Scientist: How does a small protein grip a sheet whose exposed strands are crowded with arginines, with only scattered hydrophobic side chains between them? That is the problem posed by this DUF3168 domain-containing protein from Alphaproteobacteria.

The target sequence is: MTAAEAIMTAATAALQALEGVGVYDGAPLRASFPYAVVDAGAETDWSHKNGVGRELRIAVTLRDGGERPTRLRRLMGEAEAALAAVAEMAGWHLVTLRHVRSRLVREGRGAEPRGWMGVIEFRARMLALDTV

The starting minibinder, 75 residues long, is: SRWRAVDGDPDVLEYDNPDEPVFEQMLAASAEEGFGNDEAAMEAFLERKAAEQRKSPSFLKDLLAEARVIPRYSQ

Backbone model:
Amino acid sequence: MTAAEAIMTAATAALQALEGVGVYDGAPLRASFPYAVVDAGAETDWSHKNGVGRELRIAVTLRDGGERPTRLRRLMGEAEAALAAVAEMAGWHLVTLRHVRSRLVREGRGAEPRGWMGVIEFRARMLALDTV
Amino acid sequence: SRWRAVDGDPDVLEYDNPDEPVFEQMLAASAEEGFGNDEAAMEAFLERKAAEQRKSPSFLKDLLAEARVIPRYSQ
Repeated sequence: MTAAEAIMTAATAALQALEGVGVYDGAPLRASFPYAVVDAGAETDWSHKNGVGRELRIAVTLRDGGERPTRLRRLMGEAEAALAAVAEMAGWHLVTLRHVRSRLVREGRGAEPRGWMGVIEFRARMLALDTV
Repeated sequence: SRWRAVDGDPDVLEYDNPDEPVFEQMLAASAEEGFGNDEAAMEAFLERKAAEQRKSPSFLKDLLAEARVIPRYSQ
């Protein structure tokens, strides 16, 4: 299991705690608001002399409808807390999983659908557990 | 709320983790310092960085503890 697979599995599982929110790995073709998409972004080497390490950027993108982002803002806080509590995963030791930034943007201005998109970014640092 | 408008636009809001820049600096500085398992050297490093960053030594120690992965594998 790669570091990206491990953190994606753990993050997706953690986000199941959000009531009434569909959680997806990658943008869904069809999904009802509110929903969340998890992805592992940029990945770089974080090895030390005794072990394999990876550093990853993790993004959770939430979308919701409506004129005001009141529900989405609450869900973003819940998602941030859920990810901050991740501690265990298969094959990897999670050294840190730290919040970096959250951003909230109105979507669908003009004549088309209205809603809001939120993005929560974390940085993960992970060490491979010995398998040999 | 910790949310701030970006460039004054009420439709674009953000907030940053205020401790992340300090954490990244501490991680890099501790790696360059190379005190390993030397507790006295670590405490001296923490006192020096606390003065530089205007933070308590205990706050910086807690941040550094999150990234002290090397001592666990050097045993």

Colleague: All the structures and outcomes here, whether gains, losses or ties, are computational predictions, not measurements. The starting binder lays its strand along target Val100 to Arg106, while its first and third helices face Arg98, Arg123 and Arg125.

Scientist: Take p.Trp3Tyr in the opening loop, p.Phe23Leu in the first helix and p.Ser74Asn in the third.

Colleague: That mutant ranks far better and becomes the running best. Tyr3 keeps tryptophan's contact with target Ser102 and Leu104 but gives up Arg73, Met76 and Arg103. Leu23 rests against target Arg98 as phenylalanine did, and Asn74 only grazes the target. Binder Glu20 and Asp62 now also lean on Arg98. The smaller leucine may let the helices settle there, but no substitution can be credited separately.

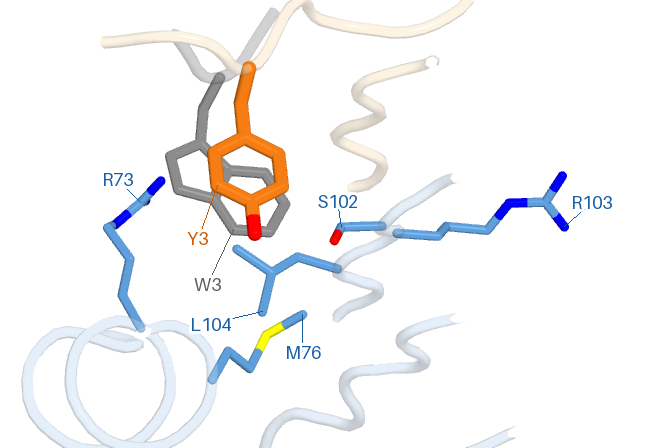
Binder p.Trp3Tyr beside target Arg73, Met76 and Ser102 to Leu104, with the old side chain gray, the new one orange and target residues blue. Throughout, dashed lines are the polar contacts of just the one model drawn; the text follows the consensus of the predictions, so the two can differ.

Scientist: What about p.Tyr3Gln at that same loop position?

Colleague: It ranks about the same, so tyrosine stays. Glutamine gives up the contacts with target Ser102 and Leu104. The binder's strand loses some contact with Val105 and Arg106 but gains some with Arg103, which may compensate. The ring appears dispensable.

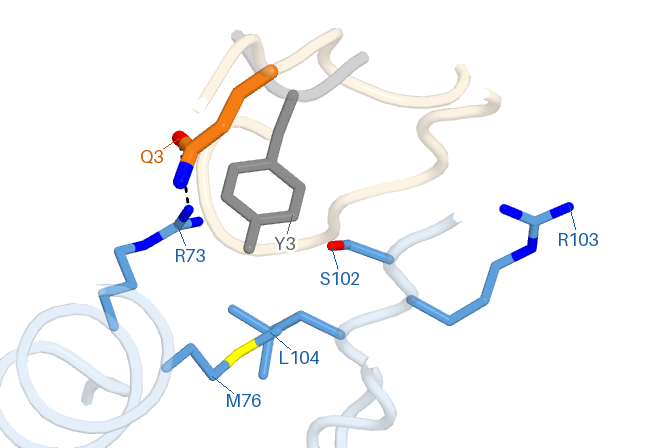
Binder p.Tyr3Gln with target Arg73, Met76 and Ser102 to Leu104.

Scientist: And p.Gln75Met, at the binder's C-terminus?

Colleague: Far worse is how it ranks. Neither side chain holds the target steadily, so local contacts don't explain it. Elsewhere, binder Glu20 and Asp62 stop nestling against target Arg98, and binder Glu24 comes near the like-charged target Glu55, suggesting a less favorable seating of the helices.

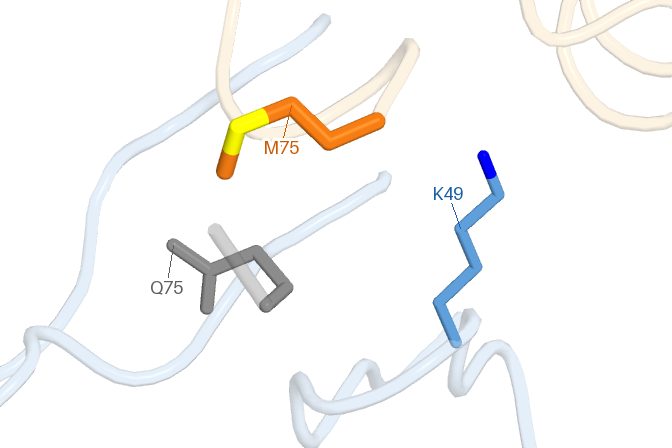
Binder p.Gln75Met near target Lys49, with the old binder laid onto the new pose.

Scientist: Suppose we combine p.Leu13Gly and p.Asp16Glu in the strand with p.Phe59Tyr in the third helix.

Colleague: The combination ranks worse. Glu16 gains a salt bridge to target Arg101, and Tyr59 remains peripheral. Gly13 keeps the backbone hydrogen bond to target Leu104 but has no side chain to lay against it, and binder Asp11 loses its backbone pairing with Arg106. Glycine is a poor strand former, so it is a plausible, though unisolated, cause.

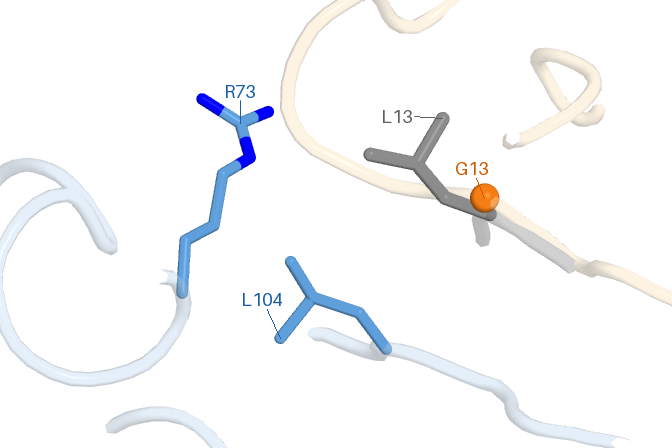
Binder p.Leu13Gly with target Arg73 and Leu104.

Scientist: How about p.Asp11Ser just before the strand, p.Leu13Tyr within it and p.Glu66Lys in the third helix?

Colleague: This mutant ranks far worse, and cannot be placed reliably on the target. In the running best, Asp11 forms a salt bridge with target Arg106, Leu13 lies against Leu104, and Glu66 pairs with Arg123 and Arg125. Removing those acids and putting lysine among arginines probably spoils the charge match, though the bulkier tyrosine could contribute.

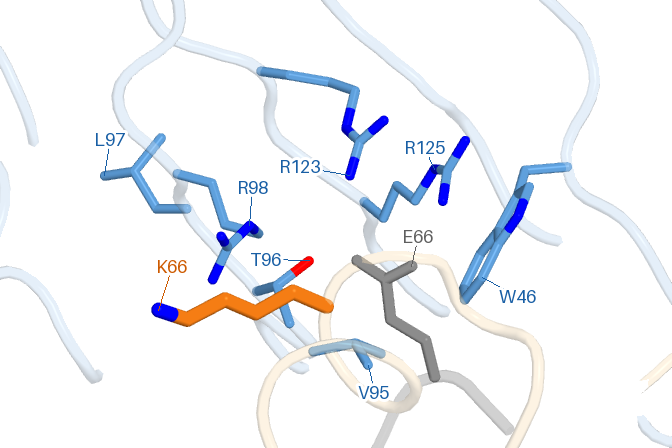
Binder p.Glu66Lys laid onto the earlier pose, with target Trp46, Val95 to Arg98, Arg123 and Arg125.

Scientist: Back in the opening loop, what does p.Tyr3Asp do?

Colleague: It ranks far worse, with no dependable binding position. Losing tyrosine's contact with target Ser102 and Leu104 cannot be the whole reason, since glutamine is tolerated. Perhaps a short, charged side chain is costly beside Leu104, or alters the loop. Evidently an arginine-rich target doesn't welcome acid everywhere.

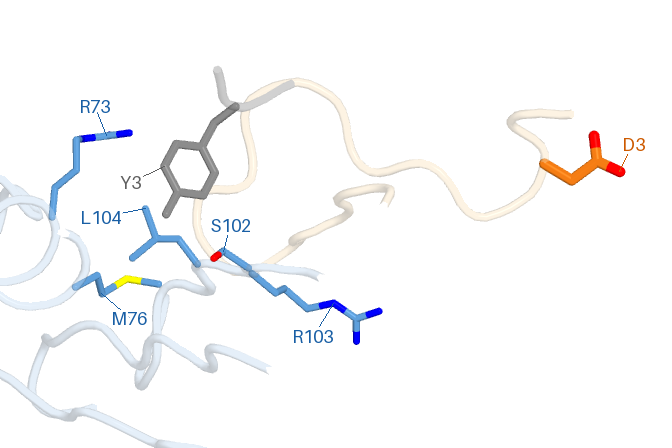
Binder p.Tyr3Asp laid onto the earlier pose, with target Arg73, Met76 and Ser102 to Leu104.

Scientist: What happens with p.Ile70Trp in the third helix?

Colleague: The ranking is essentially unchanged. Isoleucine only brushes target His48, and the larger ring finds no lasting partner. Binder Glu24 loses its salt bridge to Arg123 without evident cost. Ile70 stays.

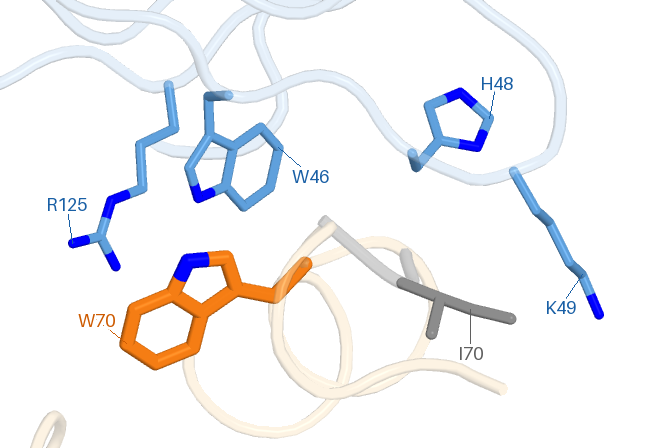
Binder p.Ile70Trp with target Trp46, His48, Lys49 and Arg125.

Scientist: Consider p.Glu20Leu in the first helix, with p.Ala65Val and p.Ile70Ser in the third.

Colleague: Together they rank worse. Leu20 still touches target Arg98 and Val100 but cannot make glutamate's salt bridges to Arg98 and Arg123. Positions 65 and 70 stay marginal, while binder Glu66 loses its pairing with Arg123 and Val69 leaves Trp46. Lost charge pairing is a reasonable inference, although valine and serine are also weaker helix formers than the residues they replace.

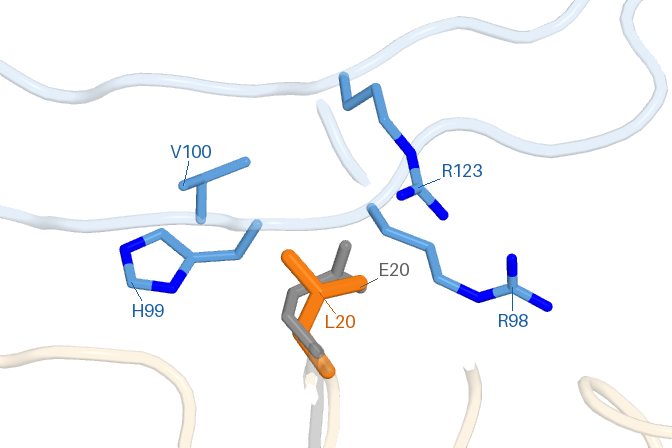
Binder p.Glu20Leu with target Arg98 to Val100 and Arg123.

Scientist: Farther along the first helix, p.Leu27Asn?

Colleague: It ranks level with the running best and isn't kept. Leucine merely skims target Arg125, and asparagine has no stable contact, so there is probably little to lose.

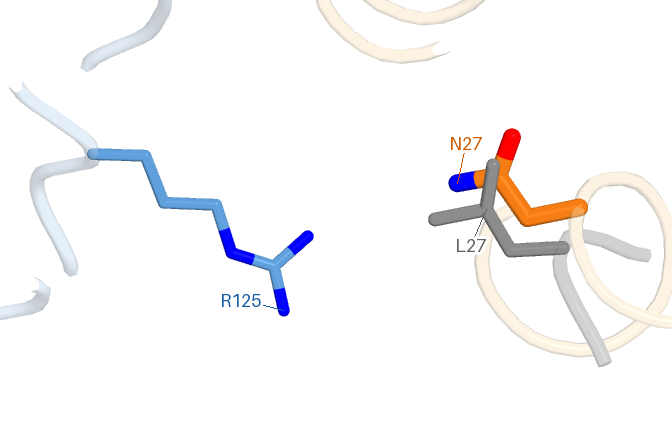
Binder p.Leu27Asn with target Arg125.

Scientist: And p.Asp19Leu, at the start of that helix?

Colleague: That one ranks worse. Aspartate hardly reaches target Arg98, and leucine makes no steady contact. However, binder Asp62 loses its hold on Thr96 and Arg98, while Glu24 picks up Arg98. Asp19 may help indirectly, since acids stabilize a helix's N-terminal end and this one lies near positive charge.

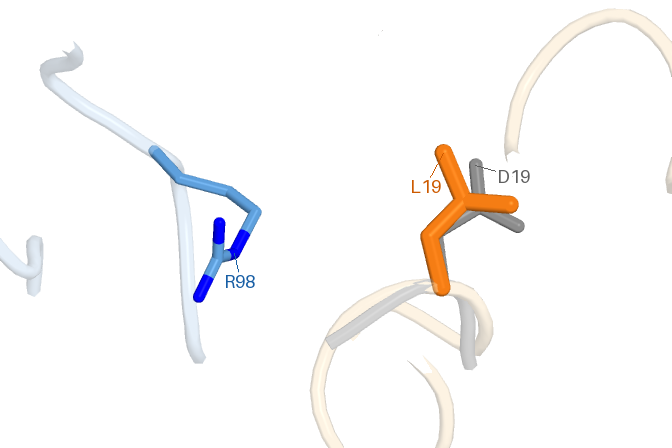
Binder p.Asp19Leu with target Arg98.

Scientist: What comes of p.Pro71Trp, late in the third helix?

Colleague: The mutant ranks better and takes over as the running best. Proline lightly touches target Ser47 and His48, and tryptophan has no persistent target contact. The gains are nearby: binder Val69 meets Val95, and the backbone of binder Tyr73 hydrogen-bonds to the backbone of target Lys49 and Asn50. Proline lacks an amide hydrogen and restricts the chain, so removing it may let this segment fit the target loop. Whether tryptophan itself matters is untested.

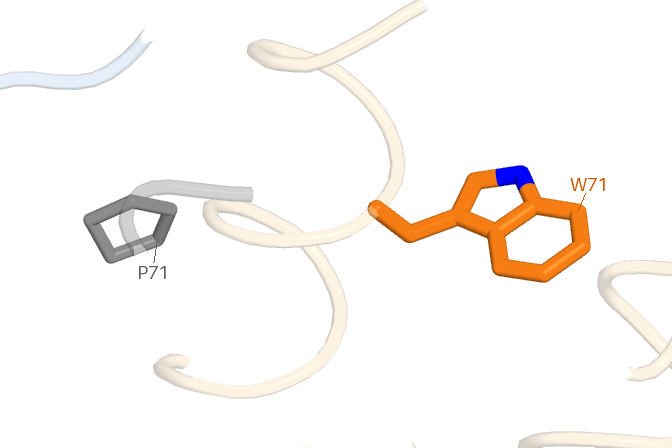
Binder p.Pro71Trp, with the old binder laid onto the new pose and no target residue close enough to draw.

Scientist: Earlier in that helix, p.Ser58Gln?

Colleague: There is no real change in rank, so serine remains. Either side chain is at the fringe of target Arg98, and the extra length makes no new contact.

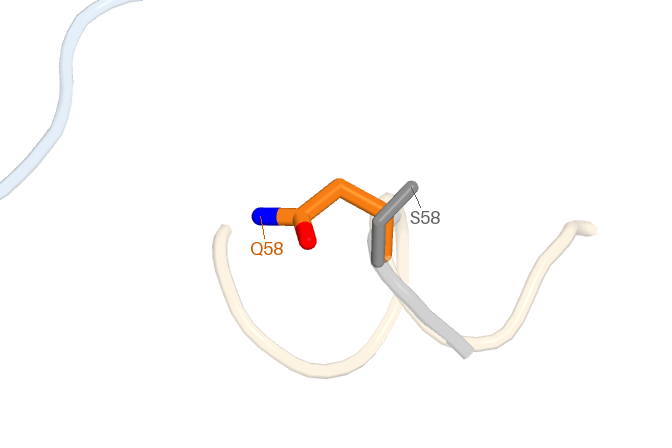
Binder p.Ser58Gln, with no target residue close enough to draw.

Scientist: Now p.Asp62Leu and p.Asn74Thr in the third helix, plus terminal p.Gln75Arg?

Colleague: Those rank worse. Leu62 abandons aspartate's contact with target Thr96 and its salt bridge to Arg98. Thr74 still touches His48 but lacks asparagine's hydrogen bonds to it and to the target Lys49 backbone. Arg75 preserves the backbone bond to Asn50. Either loss of polar contacts could account for the drop.

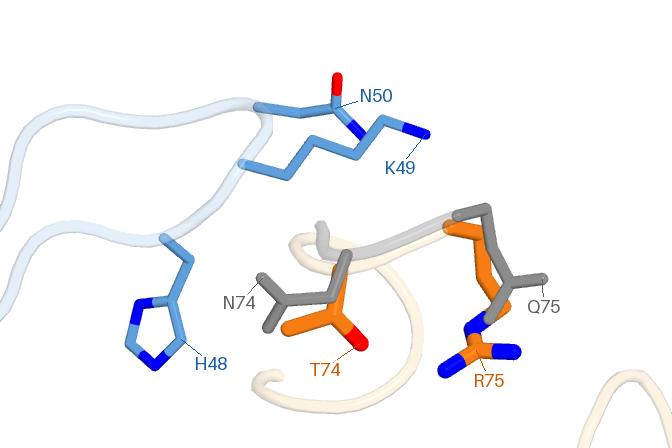
Binder p.Asn74Thr and p.Gln75Arg with target His48, Lys49 and Asn50.

Scientist: What about p.Arg4Ser in the opening loop, p.Asp16Asn in the strand and p.Lys49Met in the binder's second helix?

Colleague: They rank about even with the running best and aren't carried forward. Binder positions 4 and 49 don't engage the target before or after. Asn16 trades the salt bridge to target Arg101 for simple contact, suggesting that this charge pair is optional.

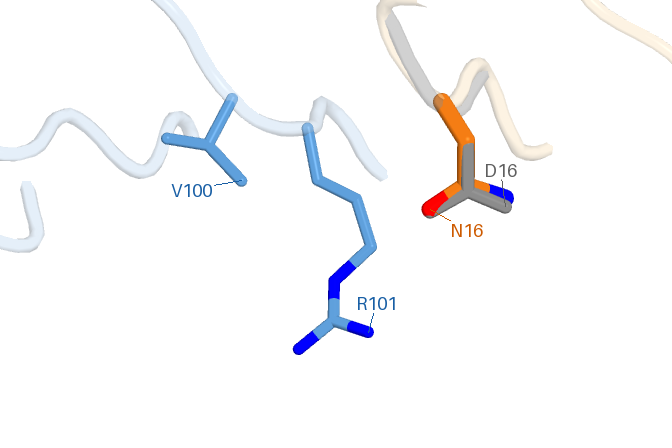
Binder p.Asp16Asn with target Val100 and Arg101.

Scientist: And p.Arg2His in the opening loop, p.Glu14Leu in the strand and p.Tyr73Met in the third helix?

Colleague: This set ranks worse. His2 drops the salt bridge to target Glu80, and Leu14 touches Arg103 without pairing with its charge. Met73 keeps tyrosine's contacts with His48, Asn50 and Leu127, and its backbone bonds. That points tentatively to the lost salt bridges.

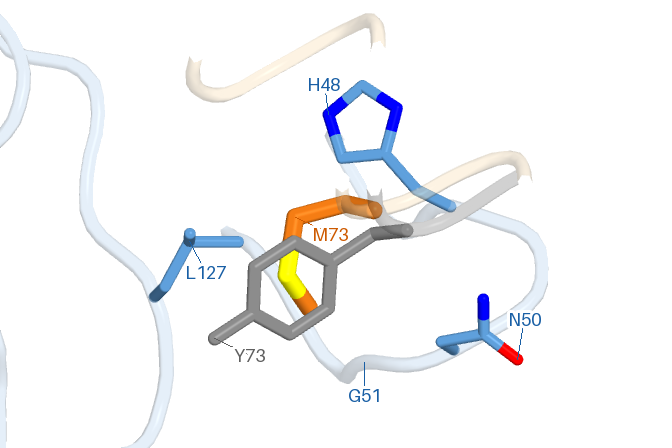
Binder p.Tyr73Met with target His48, Asn50, Gly51 and Leu127.

Scientist: What of p.Ala67Gly in the third helix?

Colleague: It ranks much the same, and alanine stays. Neither residue engages the target, and the helix seems to tolerate glycine here.

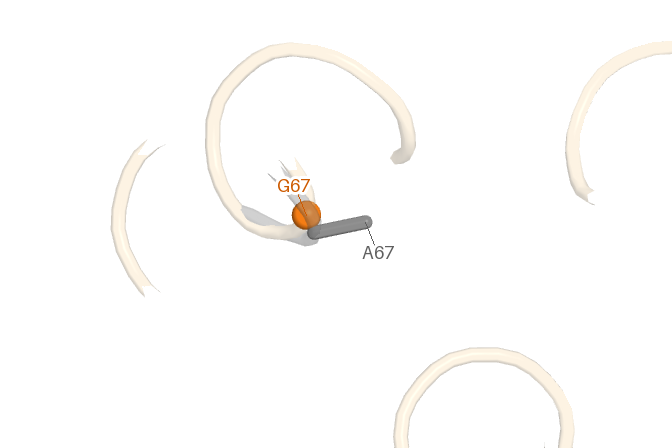
Binder p.Ala67Gly, with no target residue close enough to draw.

Scientist: Which design comes out on top?

Colleague: The one carrying p.Trp3Tyr, p.Phe23Leu, p.Pro71Trp and p.Ser74Asn. It ranks far better than the start, with a confidently predicted interface.

Its sequence is: SRYRAVDGDPDVLEYDNPDEPVLEQMLAASAEEGFGNDEAAMEAFLERKAAEQRKSPSFLKDLLAEARVIWRYNQ

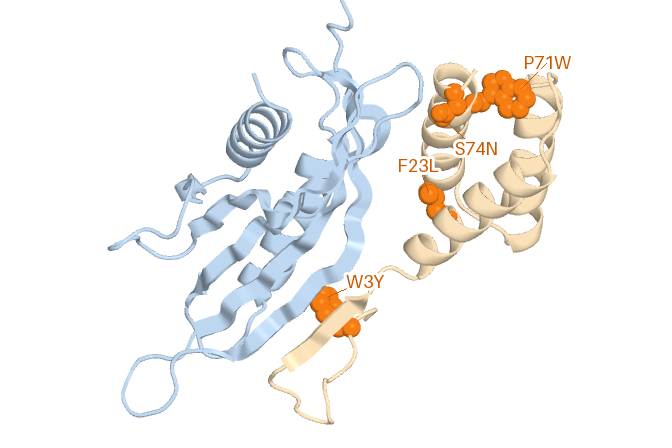
The whole final complex, with the target pale blue, the binder pale orange and side chains that differ from the start as orange spheres.

Scientist: So what does this target want from a binder?

Colleague: The predictions favor backbone pairing from binder Asp11 to Asn17 along target Val100 to Arg106, with a hydrophobic side chain like Leu13 against Leu104. They favor acids placed to meet arginines: binder Asp11 at Arg106, Glu14 at Arg103, and Glu20, Glu24, Asp62 and Glu66 around Arg98, Arg123 and Arg125. Binder Arg2 complements target Glu80. Toward the C-terminus, binder Val69 and Tyr73 cover the patch around target Trp46, Val95 and Leu127, while the Tyr73 backbone and polar Asn74 bond to the loop from His48 to Asn50.

Single substitutions argue against aspartate at binder position 3, leucine at 19, proline at 71 and methionine at 75. With less certainty, since the evidence comes from combinations, the predictions also discourage glycine in the strand, lysine facing the arginine cluster, and hydrophobic replacements for the acids at 14, 20 and 62.